The target was a bacterial toxin, with the sequence: MAFYWNEDKNKQLKNQRAISFERIVVAIEEGHLIDVFENPNKEKYQNQLIMIVDIDGYAVCVPCVKEDNGDYFLKTLFPSRKYTKVYDLGGNK

The starting design was an 88-residue minibinder: QYSPKDDLDFLIEEAQELADQGNSLAKIVLKALKKLKNAGAEPDEEYSELLDTAMFLLMFASKGSDEDEKALKSAQEFADEVAAYIAQ

Co-folded model of the target and the binder:
Amino acid sequence: MAFYWNEDKNKQLKNQRAISFERIVVAIEEGHLIDVFENPNKEKYQNQLIMIVDIDGYAVCVPCVKEDNGDYFLKTLFPSRKYTKVYDLGGNK
Amino acid sequence: QYSPKDDLDFLIEEAQELADQGNSLAKIVLKALKKLKNAGAEPDEEYSELLDTAMFLLMFASKGSDEDEKALKSAQEFADEVAAYIAQ
């Protein structure tokens, strides 16, 4: 299982969100993957997932595509106040 | 670091990229997000929930999303929710 991404997108995310895809991978490897959502239209989008990853007390949503070989392409990331609250993470008051 | 207004700008940029590629769902979401930005509302919990909804819609956007009528309907409902939020 490997993770990969578009490097220009990774640079954009690091500059705009202070989070890189490398940071996401480390968090997953350290056991901080909280949840995974599948696209509800499984007939059209069976391989599309959203991973919820705990980054320093914040829930970060990571849309990705699961490839047939078991690798994951990471599309983007979005810190979520809703899911930080839902999972009662440290960033929630 | 994760201010709701910065989140909105990020989502507008994400939606714009998809809309430029011809994604019909992203065009609907983009228009609604721009209306939300132009309204200048102070972010609250409902504002943040709208942003999460937009994020989920965009993450599942596909080229030629006319093939997914449920997703297009959800984008239209999101746009209605934004309009209602602005009007209150």
């Amino acid at each position: 299982m490997a993770f990969y991404w578009n490097e220009d997108k990774n640079k954009q995310l690091k500059n705009q969100r202070a989070i890189s895809f490398e940071r996401i991978v480390v968090a997953i490897e350290e056991g901080h993957l909280i949840d995974v959502f599948e696209n509800p239209n499984k007939e059209k989008y069976q391989n599309q997932l959203i991973m919820i990853v705990d980054i320093d007390g914040y829930a970060v949503c990571v849309p990705c595509v699961k490839e047939d070989n078991g690798d994951y392409f990471l599309k983007t990331l979005f810190p979520s106040r809703k899911y930080t609250k839902v999972y009662d993470l440290g960033g929630n008051k | 670091q994760y201010s709701p207004k910065d989140d909105l700008d990020f989502l507008i940029e994400e939606a714009q990229e998809l809309a430029d590629q011809g994604n019909s769902l992203a065009k609907i979401v983009l228009k609604a997000l721009k209306k939300l930005k132009n309204a200048g509302a102070e972010p609250d919990e409902e504002y943040s929930e709208l942003l999460d909804t937009a994020m989920f819609l965009l993450m599942f956007a596909s080229k030629g999303s006319d093939e997914d009528e449920k997703a297009l309907k959800s984008a239209q409902e999101f746009a209605d929710e934004v309009a209602a939020y602005i009007a209150q």

The structures and binding effects described here, however plausible, are predictions and were never measured.

We begin with D52L, in the binder's third helix, where the aspartate hydrogen-bonded to the target's S80 and rested against K82. This variant was predicted to bind less tightly than the start, which remained the working design. It could not be placed reliably on the target, so the lost polar contact was only a possible explanation.

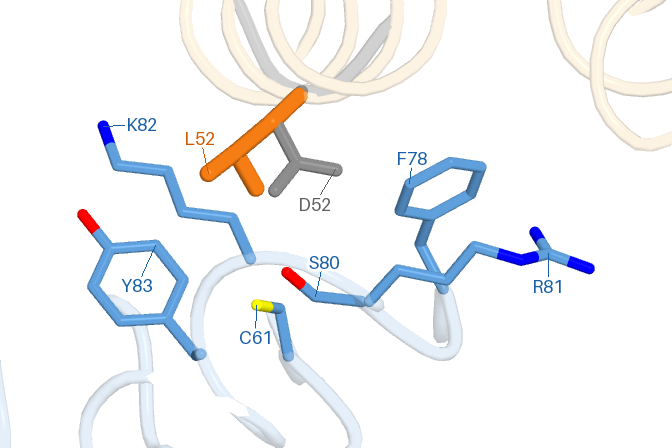
D52L laid onto the earlier pose, with the old side chain gray, the new one orange, and target residues including S80 and K82 blue. Only one of the repeated predictions is pictured each time, with dashes for its possible hydrogen bonds; the text counts only contacts that most of the models share.

D52A cut the same side chain, beside the target's S80 and K82, down to a methyl group. The predicted grip loosened sharply, and again no trustworthy pose emerged. Since a small replacement also suffered, the missing carboxylate seemed a likelier cause than leucine's bulk.

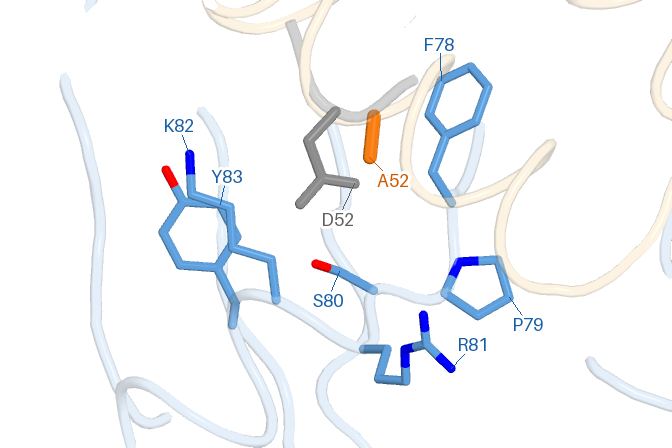
D52A beside target residues S80, R81 and K82.

E14D/K63L changed two helices. In the first, E14 formed a salt bridge with the target's K9; in the third, K63 had no lasting partner. The binder bearing both edits far outperformed the start in the predictions and became the working design. D14 bridged to the target's K9 and R17, hydrogen-bonded to T76 and leaned on F78. L63 settled against the target's Q48, P63, C64 and K75, with a backbone hydrogen bond to Q48. The shorter acid may have fitted better, and leucine may have buried surface while removing a positive charge near K75, but neither edit could be credited alone.

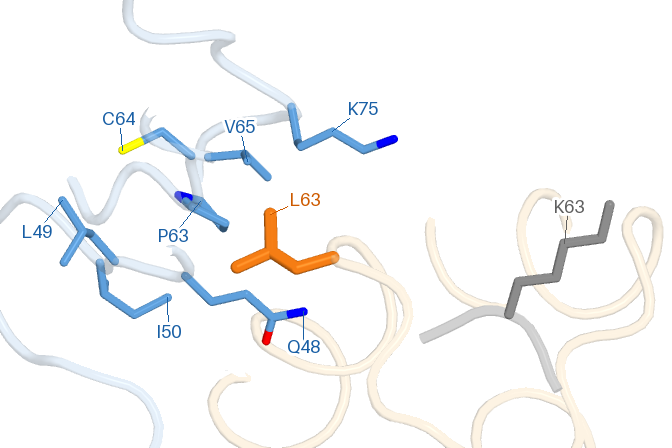
K63L, with the old binder laid onto the new pose, near target residues Q48, P63, C64 and K75.

E13F replaced a first-helix glutamate that touched the target's Q12 and Q16, hydrogen-bonding to the former, and formed a salt bridge with R17. Carrying it, the binder was predicted to bind worse than the working design. The ring still lay against both glutamines, but that packing probably could not repay the lost polar bonds.

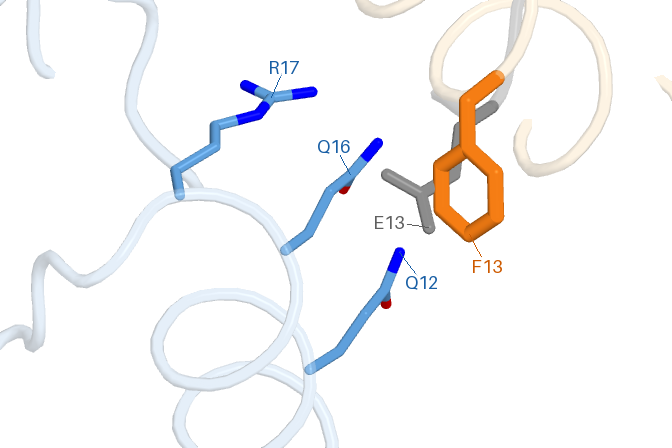
E13F with target residues Q12, Q16 and R17.

A71Y enlarged a fourth-helix residue that had no consistent contact with the target. This variant was predicted to bind far more tightly and was carried forward. Yet the tyrosine only grazed the target's N39 and P40. Its reach toward that loop may have helped, but so light a touch did not explain so large a gain.

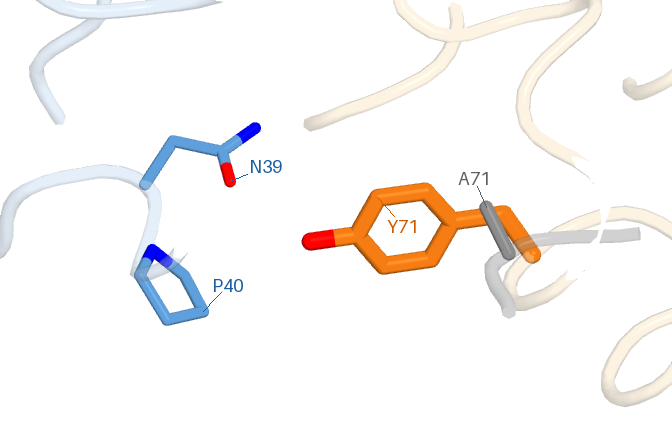
A71Y with target residues N39 and P40.

Q1V/S62Q altered the binder's first residue, which brushed the target's Y58, and a third-helix serine just within reach of the target's P63, K75 and T76. The modelled grip loosened. V1 skimmed the target's N92, Q62 pressed against T76, and the binder's M59 lost contact with the target's C61. The longer side chain at 62 may have disturbed nearby packing, though this pair could not establish that.

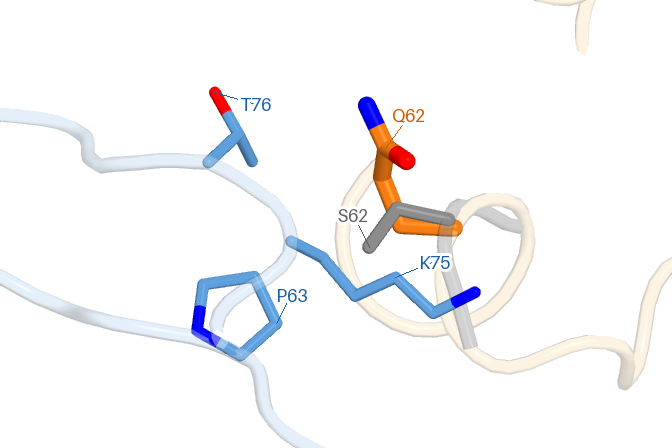
S62Q with target residues P63, K75 and T76.

P4V/Y71Q replaced a first-helix proline resting on the target's R81 and the tyrosine near its N39 and P40. In the predictions, this binder performed about like the working design, which was kept. V4 scarcely reached R81, and Q71 found no regular partner. Contacts gained by the binder's F60 and L63, with the target's E38 and K75 respectively, may have compensated.

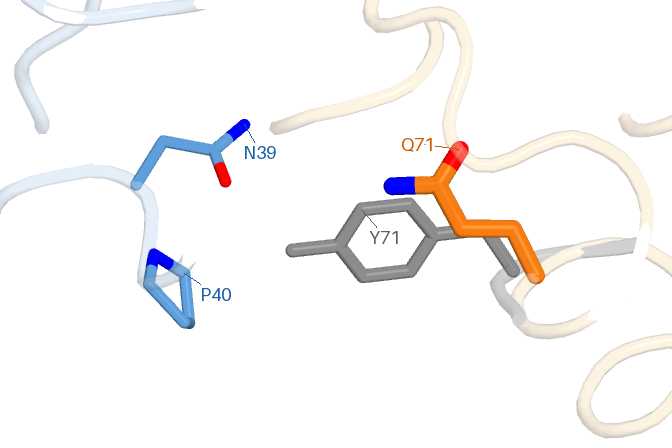
Y71Q with target residues N39 and P40.

E13Y returned to the glutamate that lay against the target's Q12 and Q16 and paired with R17. Carrying tyrosine there, the binder was expected to bind far worse. Y13 kept only the Q12 contact, and the neighboring D14 lost its hydrogen bond to the target's T76, as it had with phenylalanine. A hydroxyl on the ring apparently could not stand in for a charge.

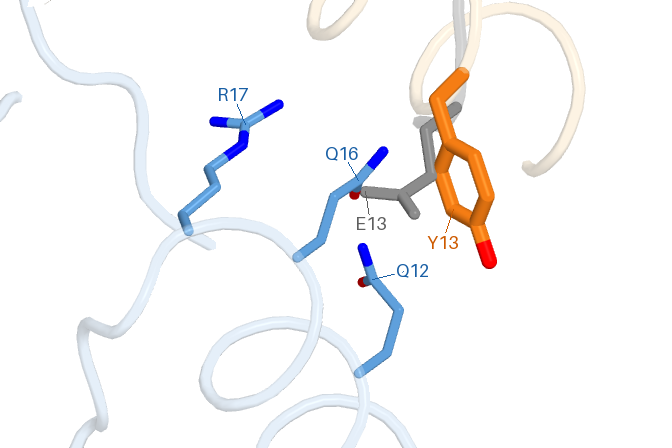
E13Y with target residues Q12, Q16 and R17.

D52L was then made in the current working design, where the aspartate simply rested against the target's K82. The variant was predicted to bind far less tightly. Leucine contacted the target's K82 and Y83, but the binder's E13 and D14 both shed contacts. Extra nonpolar packing seemed a poor trade for an acid beside a lysine.

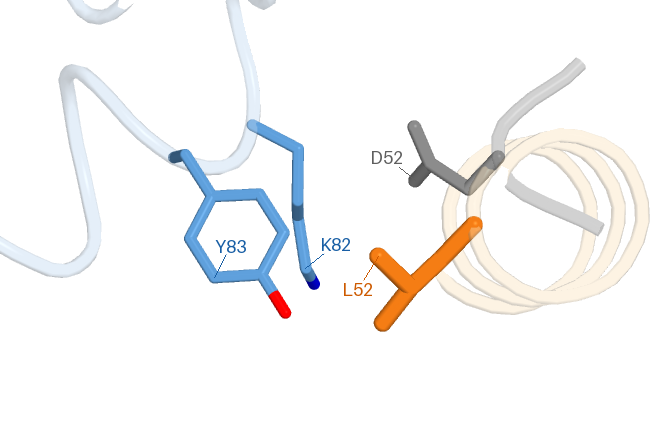
D52L with target residues K82 and Y83.

S62Q, by itself, replaced the serine that skirted the target's P63, K75 and T76. The computed grip loosened. Glutamine lay against K75 and T76, and the binder's M59 again parted from the target's C61. This edit was thus enough to hurt without Q1V, perhaps by crowding the third helix out of its seat.

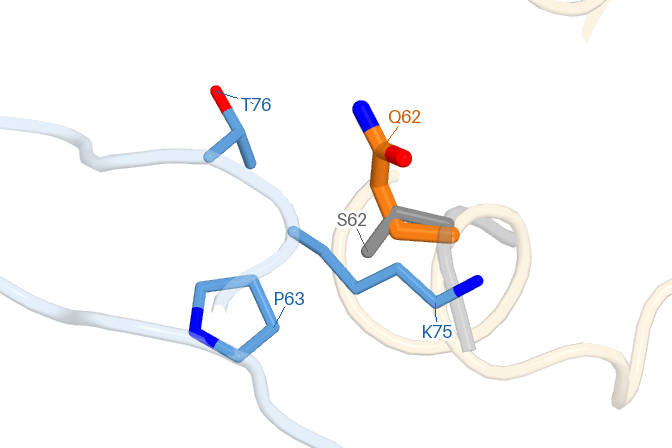
S62Q beside target residues P63, K75 and T76.

F60Q exchanged a third-helix ring, lying against the target's N39 and I50, for an amide. The binder bearing it outperformed the working design in the predictions and took its place. Q60 hydrogen-bonded to N39, although the binder's S65 lost a bond to the target's Q48. A polar partner plausibly suited that loop asparagine better than a ring did.

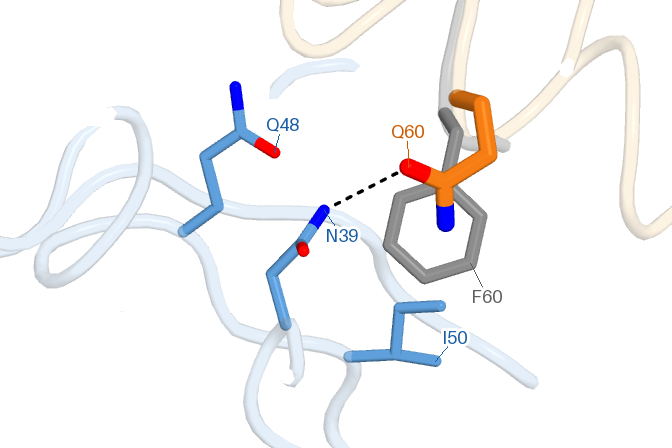
F60Q with target residues N39, Q48 and I50.

F10I/E13A changed two first-helix residues. F10 sat against the target's R17 and P79, with a backbone hydrogen bond to R17, while E13 engaged Q12, Q16 and R17. Carrying both edits, the binder was predicted to bind far worse. I10 contacted Q16 and R17, A13 hardly reached the glutamines, and the binder's Y2 and P4 lost their hold on the target's R81. Losing the ring, the salt bridge or both could have been responsible.

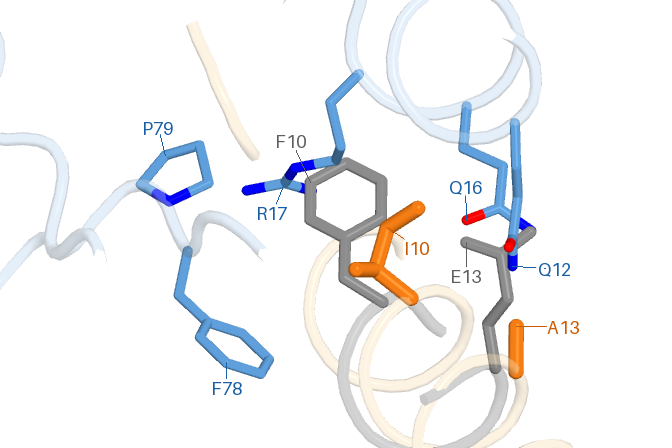
F10I/E13A with target residues Q12, Q16, R17, F78 and P79.

E13T/L63H replaced that same partner of the target's R17, along with the leucine seated on its Q48, P63 and C64. This variant was modelled as binding far less tightly. T13 only brushed the target's Q12 and Q16. H63 contacted the target's N39, Q48, L49 and I50, hydrogen-bonding to the strand backbone, while the binder's Q60 and Y71 both lost hydrogen bonds to N39. The new contacts apparently did not cover the combined losses.

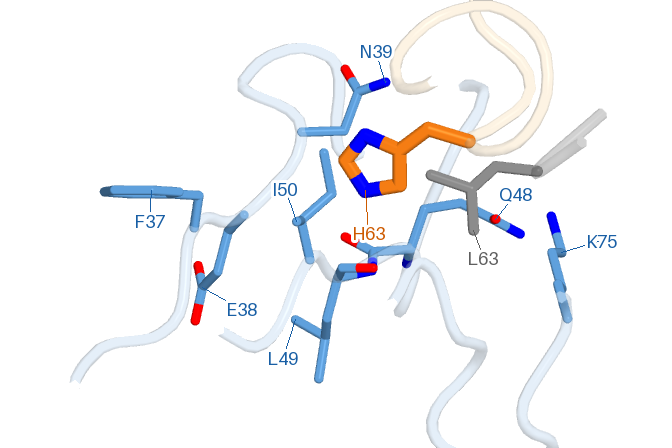
L63H with target residues N39, Q48, L49 and I50.

D52L came up again, now alongside Q60, with the aspartate still against the target's K82. The predicted grip loosened greatly. The binder shifted, leaving L52 faintly touching the target's F37, I50 and Y83 and stripping several contacts from its own Y2. The aspartate may have helped hold the whole binder in register.

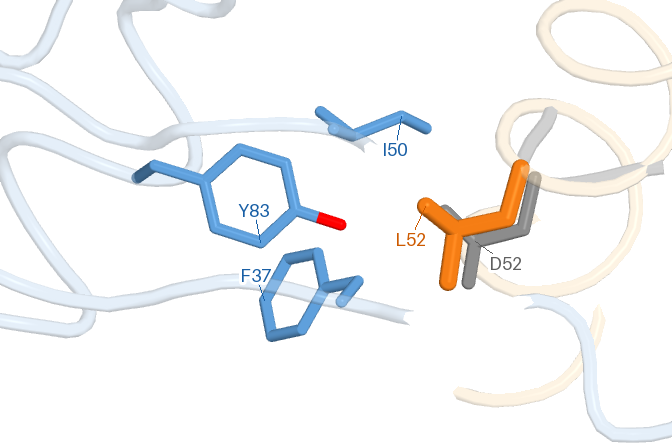
D52L, with the old binder laid onto the new pose, near target residues F37, I50 and Y83.

Y2S/D14L edited the opening loop and first helix. Y2 lay on the target's Y58 and P79 and made hydrogen bonds involving backbone with R17 and R81; D14 linked the target's K9, R17, T76 and F78. This binder fell far short of the working design in the predictions. The pose moved, S2 just reached R17, and L14 retained only F78. Two likely anchors had gone together, so their shares were unclear.

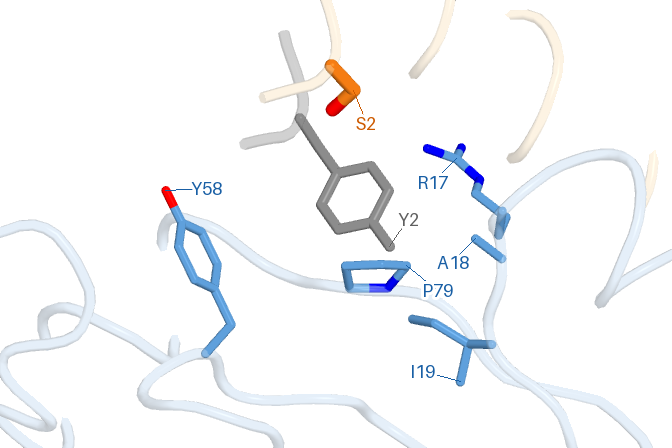
Y2S with target residues R17, Y58 and P79.

E13Q/E17D changed two first-helix glutamates: E13 paired with the target's R17, and E17 paired with its K9 and hydrogen-bonded to Q12. Carrying these edits, the binder was expected to bind far worse. Q13 hydrogen-bonded to the target's Q16 and R17, and D17 kept Q12, but both salt bridges vanished. Hydrogen bonds alone seemed insufficient along this helix.

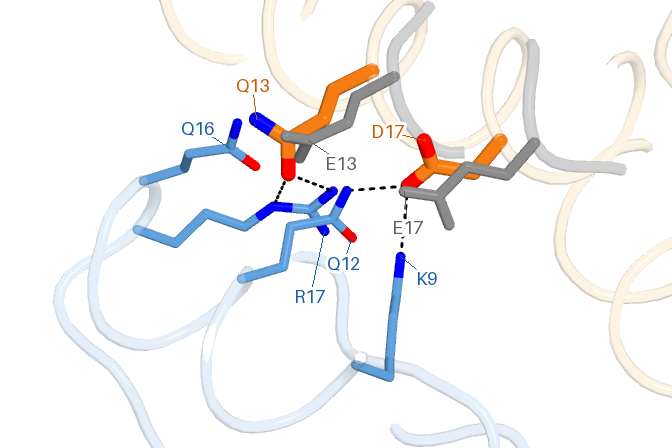
E13Q/E17D with target residues K9, Q12, Q16 and R17.

S3Y put a ring in the opening loop, where serine lightly touched the target's R81. The computed grip loosened. Y3 lay along R81 and hydrogen-bonded to its backbone, but the binder's Y2 let go of the target's R17, Y58 and P79. The new tyrosine probably gained its place at the expense of a more useful one.

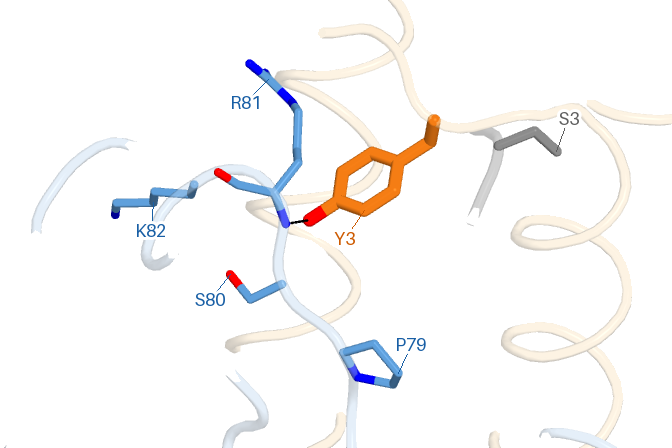
S3Y with target residues P79, S80, R81 and K82.

D14N/G64T replaced the aspartate bridging the target's K9 and R17, and a loop glycine that grazed its Y45 and Q48. The binder bearing this pair was predicted to underperform the working design by a wide margin. N14 hydrogen-bonded to K9 and touched the target's F78, T64 rested on Y45, and the binder's E13 also lost its salt bridge. The missing charge was a likely cause, though losing glycine's flexibility could have contributed.

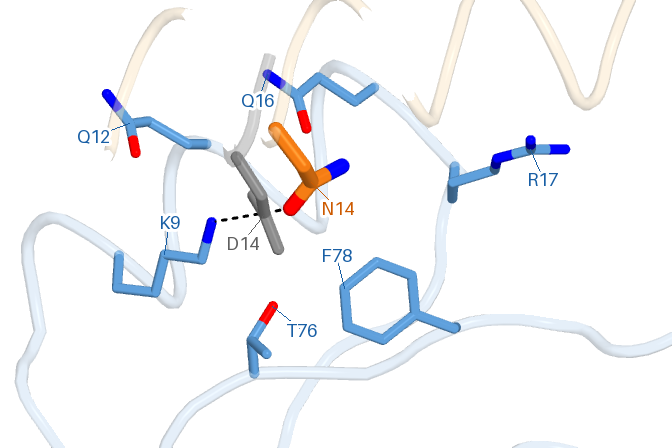
D14N with target residues K9, R17, T76 and F78.

The best design overall carried E14D/F60Q/K63L/A71Y. It was predicted to bind far better than the start, with a confidently modelled interface, and its sequence was: QYSPKDDLDFLIEDAQELADQGNSLAKIVLKALKKLKNAGAEPDEEYSELLDTAMFLLMQASLGSDEDEKYLKSAQEFADEVAAYIAQ

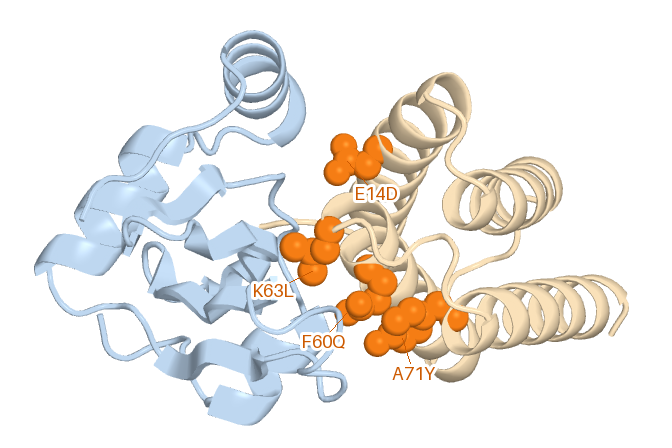
The final complex, with the target pale blue, the binder pale orange and side chains differing from the start as orange spheres.

So what did this target want? The predictions favored acids along the binder's first helix, with E13, D14 and E17 facing the target's K9 and R17, and another acid at 52 beside the target's K82. Nonpolar packing came from the binder's Y2 and F10 around the target's P79, from L11, M55 and M59 around the target's F78, and from L63 against the target's strands. Near the target's N39, the favored side chains could hydrogen-bond, as the binder's Q60 and Y71 did.

The predictions disfavored aromatic rings at binder positions 3 and 13, leucine or alanine at 52, and glutamine in place of the small serine at 62. Every variant that removed the charge at 13, 14 or 52 was predicted to bind worse, even when it gained contacts elsewhere.